# Editing a minibinder against a trehalose operon repressor

How do you grip a protein surface where charges, hydroxyl groups and greasy side chains lie side by side? Every polar group you bury gives up water and needs a partner in return. That is the problem posed by our target, the trehalose operon transcriptional repressor of Weissella viridescens. Nothing here is measured: every structure and outcome is a prediction.

Here is the target: MGLEIDYAIKTLTVELADADDRRYMQIPAYAPVVVVRSKTYLKDSAVVSYTESRHRADRFSSVILLKGIKREGI

And here is our 80-residue starting binder: PLTIDELLALYRREGARAALRAAMRRAASHPPGSPEYDESEDFMALVVADEAEREGEEVEIPLPSEDGQFYFRLRRLERQ

Predicted starting complex, target first:
Amino acid sequence: MGLEIDYAIKTLTVELADADDRRYMQIPAYAPVVVVRSKTYLKDSAVVSYTESRHRADRFSSVILLKGIKREGI
Amino acid sequence: PLTIDELLALYRREGARAALRAAMRRAASHPPGSPEYDESEDFMALVVADEAEREGEEVEIPLPSEDGQFYFRLRRLERQ
């Protein structure tokens, strides 16, 4: 599997805990859950991969690295 | 935690279960949204998609973290 990532689109939402959330994260019913859904695009093909991660809201933080844009001209 | 190349080698050698568990440990070792986390997530998604294509069926695998802070729900296709 030759992975060469082009970009990803991530959607972050807050939902209320369902049965699986309660089981896997041991949180009460209707506790807030941060849900991150991701679509990933590969350079060699227009393949869309989907993932979903579900996080305890009281333990979620996200770090995003943003690279500077290289100046060309002007 | 293993590099992406080591995860690929593990997948080829030991199969999907070993590779997914190792990728989860890598993801859990980095903040959500970091390059290493995102790479691990994408690797997991591609392994599940590859396995589902070979098996000809939907595959849903829950991958919880060891500390119960989060988990992945992996499928080949998502509905909205």
């Amino acid at each position: 599997m030759g992975l060469e990532i082009d970009y990803a689109i991530k959607t972050l939402t807050v939902e209320l805990a369902d049965a699986d959330d309660r089981r896997y994260m041991q949180i009460p019913a209707y506790a807030p859950v941060v849900v991150v859904r991701s679509k990933t695009y590969l350079k060699d093909s227009a393949v869309v991969s989907y993932t979903e991660s579900r996080h305890r809201a009281d333990r979620f933080s996200s770090v995003i690295l943003l690279k500077g844009i290289k100046r060309e001209g002007i | 935690p293993l590099t992406i190349d080591e995860l690929l080698a593990l997948y080829r050698r030991e199969g999907a279960r070993a590779a997914l568990r190792a990728a989860m440990r890598r993801a859990a070792s980095h903040p959500p949204g970091s390059p290493e986390y995102d790479e691990s997530e994408d690797f997991m998604a591609l392994v599940v998609a590859d396995e589902a294509e070979r098996e000809g069926e939907e595959v849903e695998i829950p991958l919880p973290s060891e500390d119960g802070q989060f988990y992945f729900r992996l499928r080949r296709l998502e509905r909205q």

The binder's second strand pairs with a target strand, flanked by contacts from its helices, first strand and loops. Each mutant builds on the best design so far, and residues are the binder's unless I assign them to the target.

## Arg8, Glu62, Pro69 and Pro78

We begin with arginine in place of Leu8, glutamate in place of Pro62, and proline in place of both Gln69 and Glu78. This mutant is predicted to bind more weakly than the start. Position 8, in the first helix, loses target Met1, while Glu62 gains a hydrogen bond to target Tyr24 but sits near the like charge of target Asp20. Pro69 keeps the backbone bond to target Arg56.

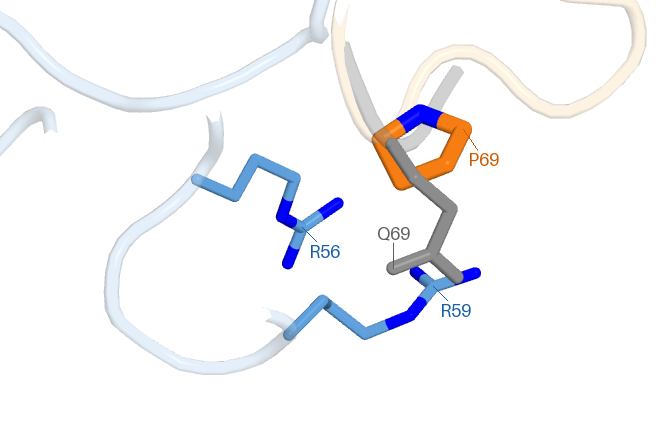
Proline (orange) replaces Gln69 (gray) beside target Arg56 and Arg59 (blue). The close-ups each come from a single predicted structure, whose polar contacts are dashed; the text goes by what most predictions agree on, which may be fewer bonds.

## Ala34, Gln41, Gln46 and Ser69

With alanine in place of Ser34, glutamine in place of Glu41 and Leu46, and serine in place of Gln69, the modelled hold is looser. Position 41 trades its salt bridge to target Lys10 for a hydrogen bond, position 46 loses target Leu3, and position 34 loses its backbone bond to target Val63. Any of these could contribute.

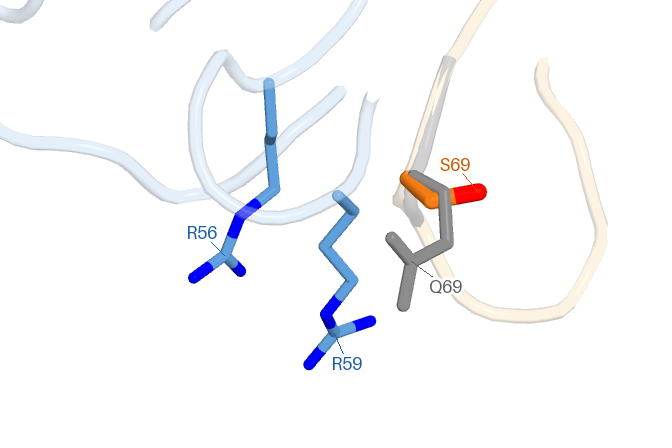
Serine replaces Gln69 near target Arg56 and Arg59.

## Asn38 and Leu41

Bearing asparagine in place of Asp38 and leucine in place of Glu41, the binder is expected to bind less strongly. Both third-helix acids formed salt bridges with target Lys10. Asp42 steps in, but apparently cannot replace the pair.

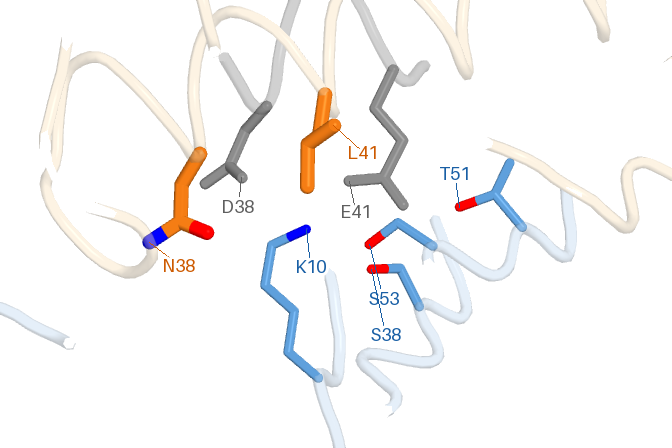
Leucine replaces Glu41 and asparagine replaces Asp38 near target Lys10 and Thr51.

## Val8, Trp43, Ala62 and Tyr70

Now take valine in place of Leu8, tryptophan in place of Phe43, alanine in place of Pro62 and tyrosine in place of Phe70. Computed strength seems level, so we keep the start. Tyr70 still rests against target His55. The smaller residues draw back from target Met1 and Tyr24, perhaps offset by new third-helix contacts.

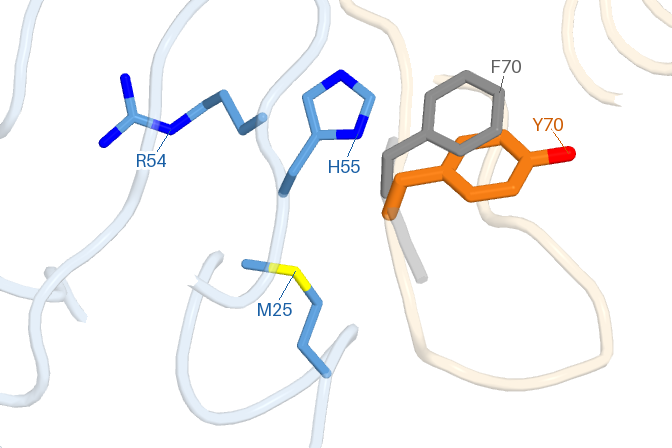
Tyrosine replaces Phe70 beside target His55.

## Glu12 and Glu32

For glutamate in place of both Arg12 and Pro32, the prediction is essentially no change, and neither is kept. Arg12 hardly reached the target, and Glu32 preserves the loop's contacts with target His55, Phe60 and Val63.

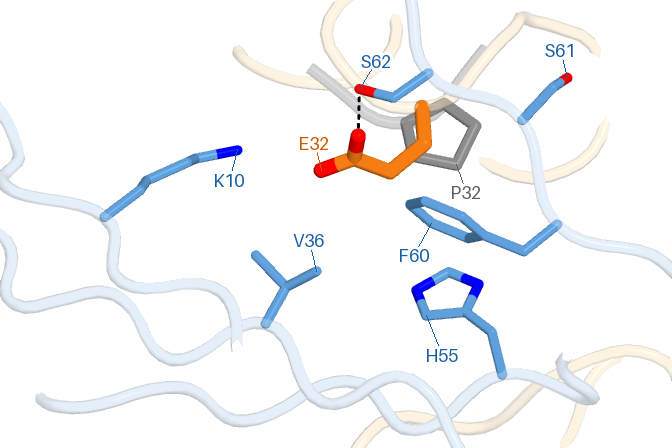
Glutamate replaces Pro32 near target His55, Phe60 and Ser62.

## Asn71 and Lys78

Here is asparagine in place of Tyr71 with lysine in place of Glu78, a mutant predicted to fall far short of the start. No reliable bound arrangement emerges. Glu78 had no lasting contact, so suspicion falls on losing Tyr71, which lay against target Asp20, Asp21, Tyr24, Met25 and Arg54.

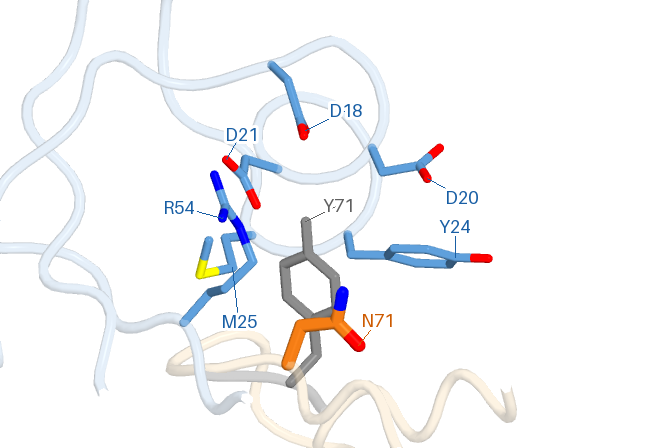
Asparagine replaces Tyr71 among target Asp21, Tyr24 and Arg54.

## Ile33 and Tyr34

So, isoleucine in place of Gly33 and tyrosine in place of Ser34, versus the start: predicted binding is much weaker. Both make new contacts, but neighbouring Pro32 leaves target His55 and Phe60. The added bulk may displace the loop.

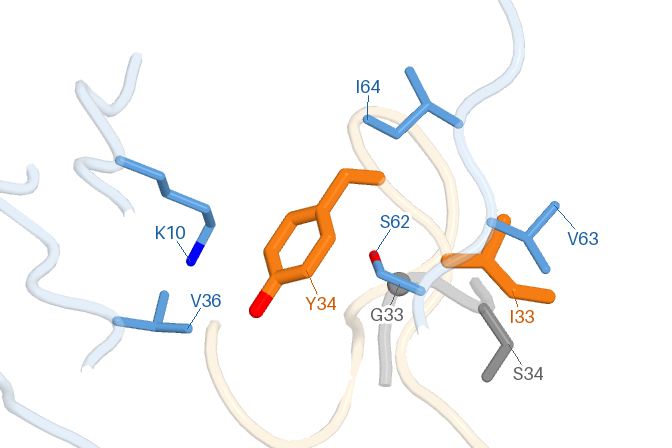
Tyrosine replaces Ser34 and isoleucine replaces Gly33 near target Lys10 and Val63, with the old binder laid onto the new pose.

## Pro68 and Arg78

With proline in place of Gly68 and arginine in place of Glu78, the modelled grip loosens. Pro68 reaches target Met25, while Arg78 finds no steady partner. Proline may strain the loop, but these contacts don't explain the loss.

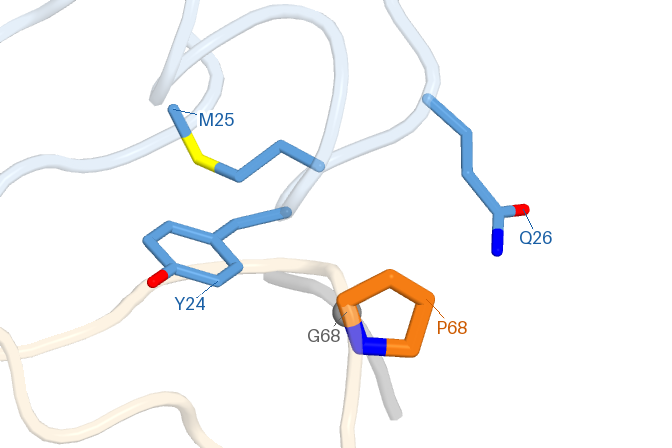
Proline replaces Gly68 near target Tyr24 and Met25.

## Leu45, Val50, Asp71 and Lys73

Bearing leucine in place of Ala45, valine in place of Asp50, aspartate in place of Tyr71 and lysine in place of Arg73, the binder is expected to bind far less strongly. It has no convincing placement. An acid facing target Asp20 and Asp21 is a plausible culprit, though we cannot separate the edits.

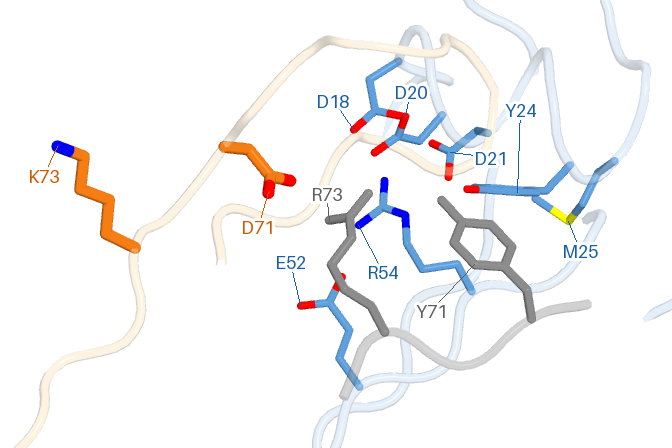
Aspartate replaces Tyr71 and lysine replaces Arg73 near target Asp20, Asp21 and Glu52, with the mutant laid onto the earlier pose.

## Leu71 and Leu78

With leucine in place of both Tyr71 and Glu78, computed strength is far lower. Leu71 keeps the backbone bond to target Arg54, but loses target Met25 and the hydrogen bonds to target Asp21. Greasiness alone appears insufficient here.

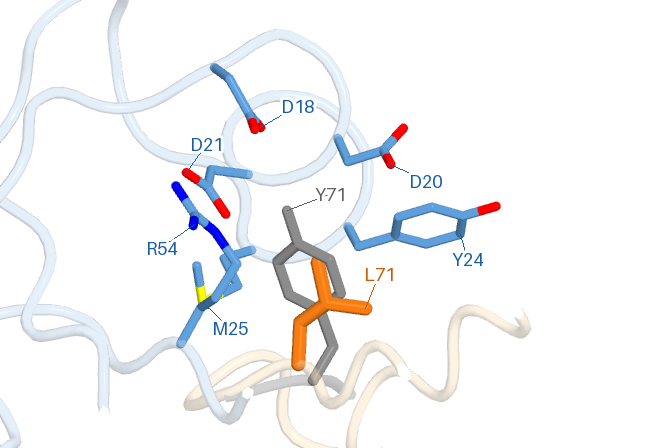
Leucine replaces Tyr71 near target Asp21, Met25 and Arg54.

## Glu70 and Leu72

For glutamate in place of Phe70 and leucine in place of Phe72, the prediction is a large loss, with no dependable complex. These second-strand rings covered target His55 and Ser53. Burying a charge at position 70 may be costly, although Leu72 could share the blame.

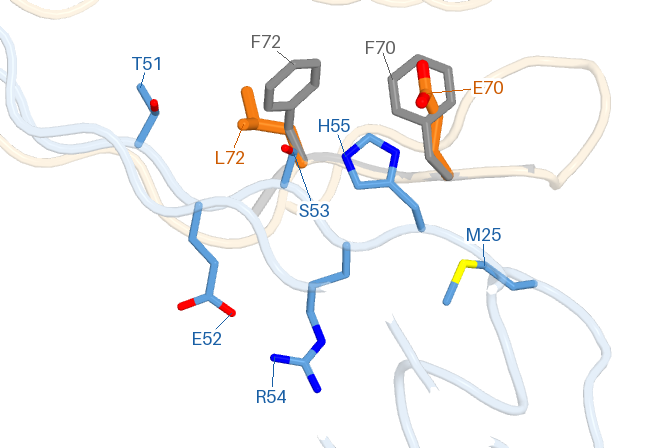
Glutamate replaces Phe70 and leucine replaces Phe72 near target Ser53 and His55.

## Glu62 and Met72

Here is glutamate in place of Pro62 with methionine in place of Phe72, which is predicted to outperform the start. We carry both forward. Glu62, on the first strand, hydrogen-bonds to target Tyr24, and Met72 still covers target Ser53. Arg75 gains a backbone bond to target Tyr50, so longer strand pairing may contribute.

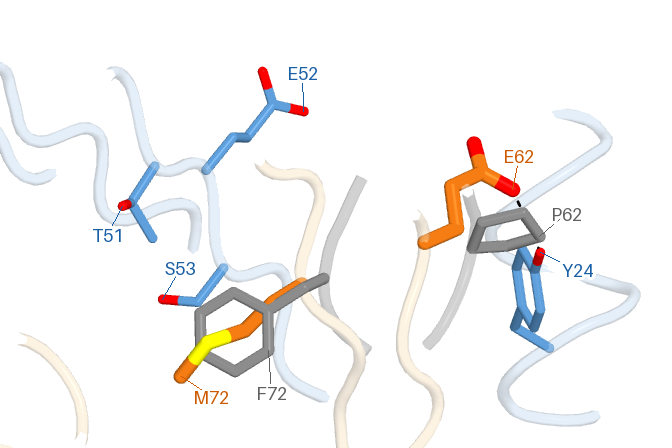
Methionine replaces Phe72 and glutamate replaces Pro62 near target Ser53 and Tyr24.

## Met70 and Phe72

So, methionine in place of Phe70 and phenylalanine in place of Met72, versus the best design so far: predicted binding is about equal, and we keep neither. Target His55 and Ser53 stay covered, suggesting that either arrangement of these nonpolar side chains serves.

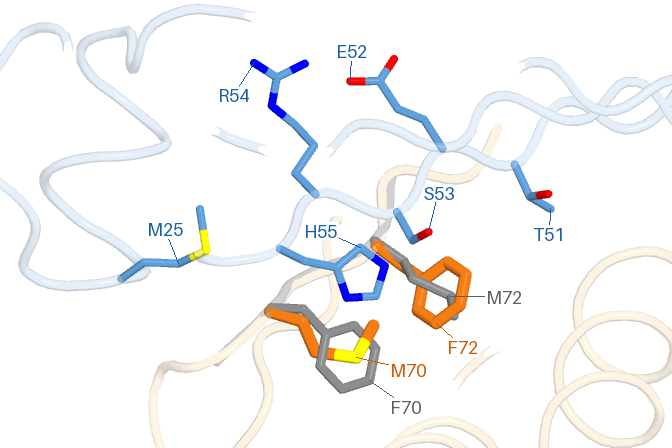
Methionine replaces Phe70 and phenylalanine replaces Met72 near target His55 and Ser53.

## Leu33 and Ile48

With leucine in place of Gly33 and isoleucine in place of Val48, the modelled hold tightens, and both stay. Leu33 reaches target Val36 and Phe60, while Ile48 only grazes target Ser49. New hydrophobic contact plausibly outweighs the loop's lost backbone bonds to target Val63.

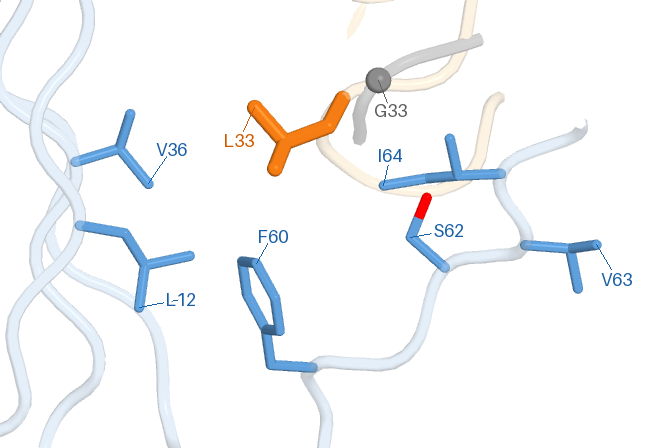
Leucine replaces Gly33 near target Val36 and Phe60.

## Met31 and Tyr77

Bearing methionine in place of Pro31 and tyrosine in place of Leu77, the binder is expected to bind less strongly than the best design so far. Met31 adds loop contacts, but position 77 loses target Lys39 and Leu33 loses target Phe60, which may matter more.

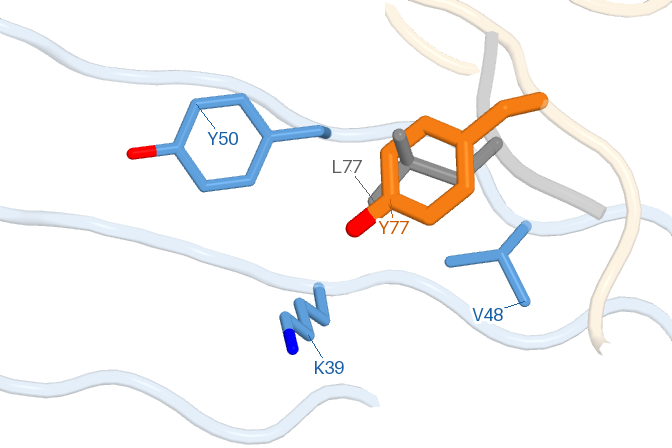
Tyrosine replaces Leu77 near target Lys39, Val48 and Tyr50.

## Glu42, Phe46, Leu75 and Gln79

Take glutamate in place of Asp42, phenylalanine in place of Leu46, leucine in place of Arg75 and glutamine in place of Arg79. Computed strength seems lower. The edited helix positions lose target Met1 and Ile5, and position 79 loses hydrogen bonds to the target backbone. Either loss could be responsible.

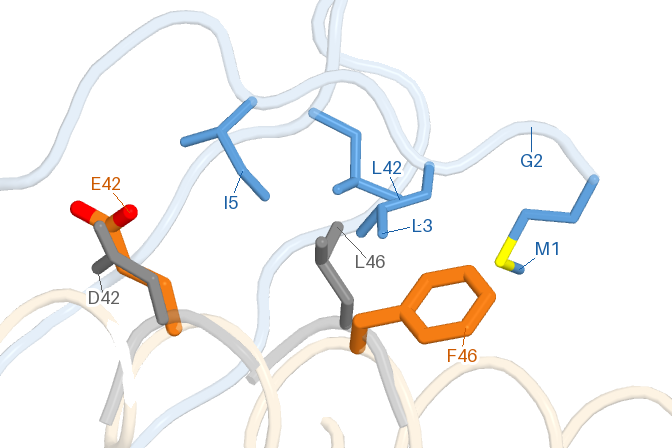
Phenylalanine replaces Leu46 and glutamate replaces Asp42 near target Met1, Leu3 and Ile5.

## Trp37, Arg57, Leu69 and Arg78

For tryptophan in place of Tyr37, arginine in place of Glu57 and Glu78, and leucine in place of Gln69, the prediction is a gain. All four are kept. Trp37 lies against target Ser53 and His55 without tyrosine's hydrogen bonds, and Leu69 retains target Arg56 and Arg59. Neither arginine makes lasting contact. Added nonpolar surface or altered overall charge might help.

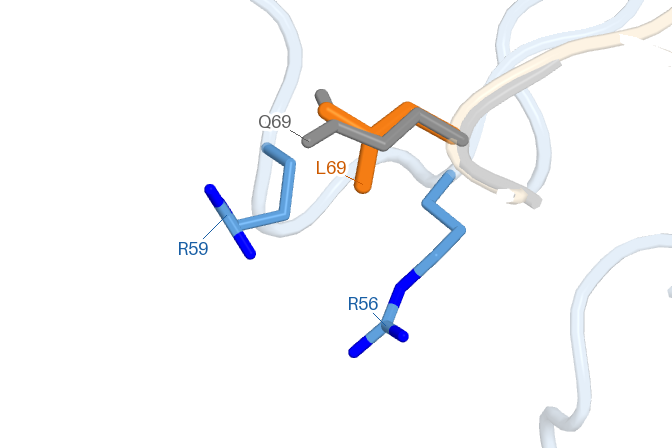
Leucine replaces Gln69 near target Arg56 and Arg59.

## Leu35 and Glu49

Here is leucine in place of Pro35 with glutamate in place of Ala49, predicted to trail the best design so far by a wide margin. Position 35 slips from target Leu65, and Glu49 presses a charge against greasy target Leu3. Other third-helix contacts disappear too, suggesting that the helix sits less well.

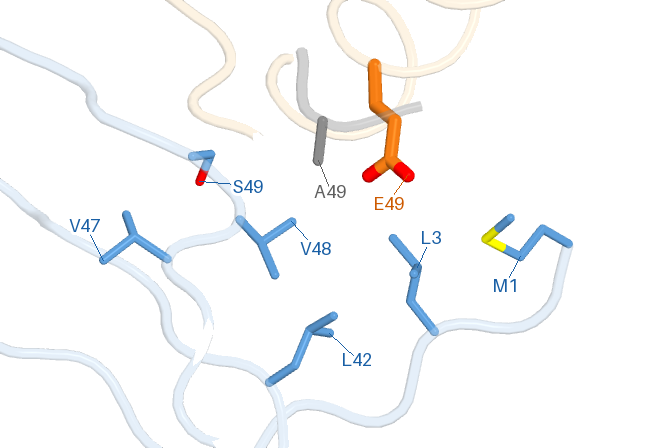
Glutamate replaces Ala49 near target Leu3, Leu42 and Val47.

## Met8, Asn32, Tyr73 and Ile77

So, methionine in place of Leu8, asparagine in place of Pro32, tyrosine in place of Arg73 and isoleucine in place of Leu77: predicted binding is weaker. Asn32 adds hydrogen bonds, but position 73 gives up salt bridges to target Asp20 and Glu52, a likely cost, and position 77 again loses target Lys39.

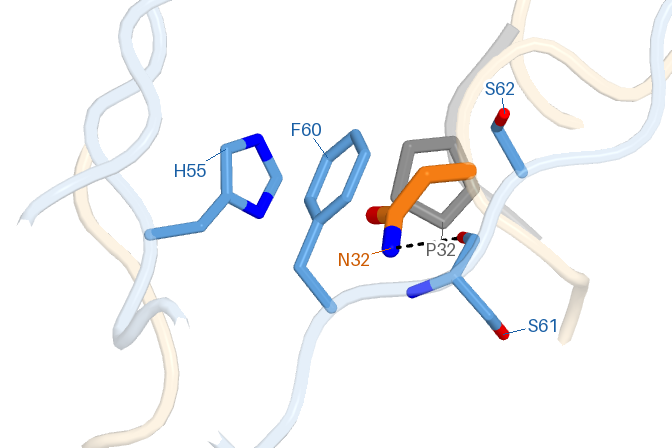
Asparagine replaces Pro32 near target His55, Phe60 and Ser61.

## What this target wants

The best design overall carries Leu33, Trp37, Ile48, Arg57, Glu62, Leu69, Met72 and Arg78, and is predicted to bind far better than the start.

Its sequence is: PLTIDELLALYRREGARAALRAAMRRAASHPPLSPEWDESEDFMALVIADEAEREGREVEIELPSEDGLFYMRLRRLRRQ

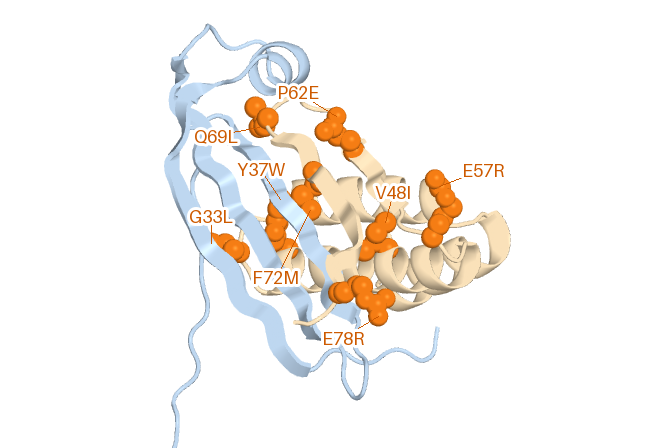
The whole complex shows the target in pale blue and the binder in pale orange, with changed side chains as orange spheres.

Because the edits came in groups, individual roles remain inferences. The predictions favor a paired strand anchored by Tyr71, whose ring packs while its hydroxyl can reach target Asp21. Around it they favor sizeable, largely nonpolar residues at 70 and 72, arginine at 73 facing the target's acids, and leucine at 77. On the third helix they favor acids at 38 and 41 for target Lys10, and leucine at 46 for the target's greasy amino terminus. Leu33, Trp37 and Glu62 each feature in a predicted gain.

The mutants predicted to bind less well suggest what to avoid: replacing Tyr71, removing those salt bridges, crowding positions 33 and 34 together, and putting an acid at 49 or 70.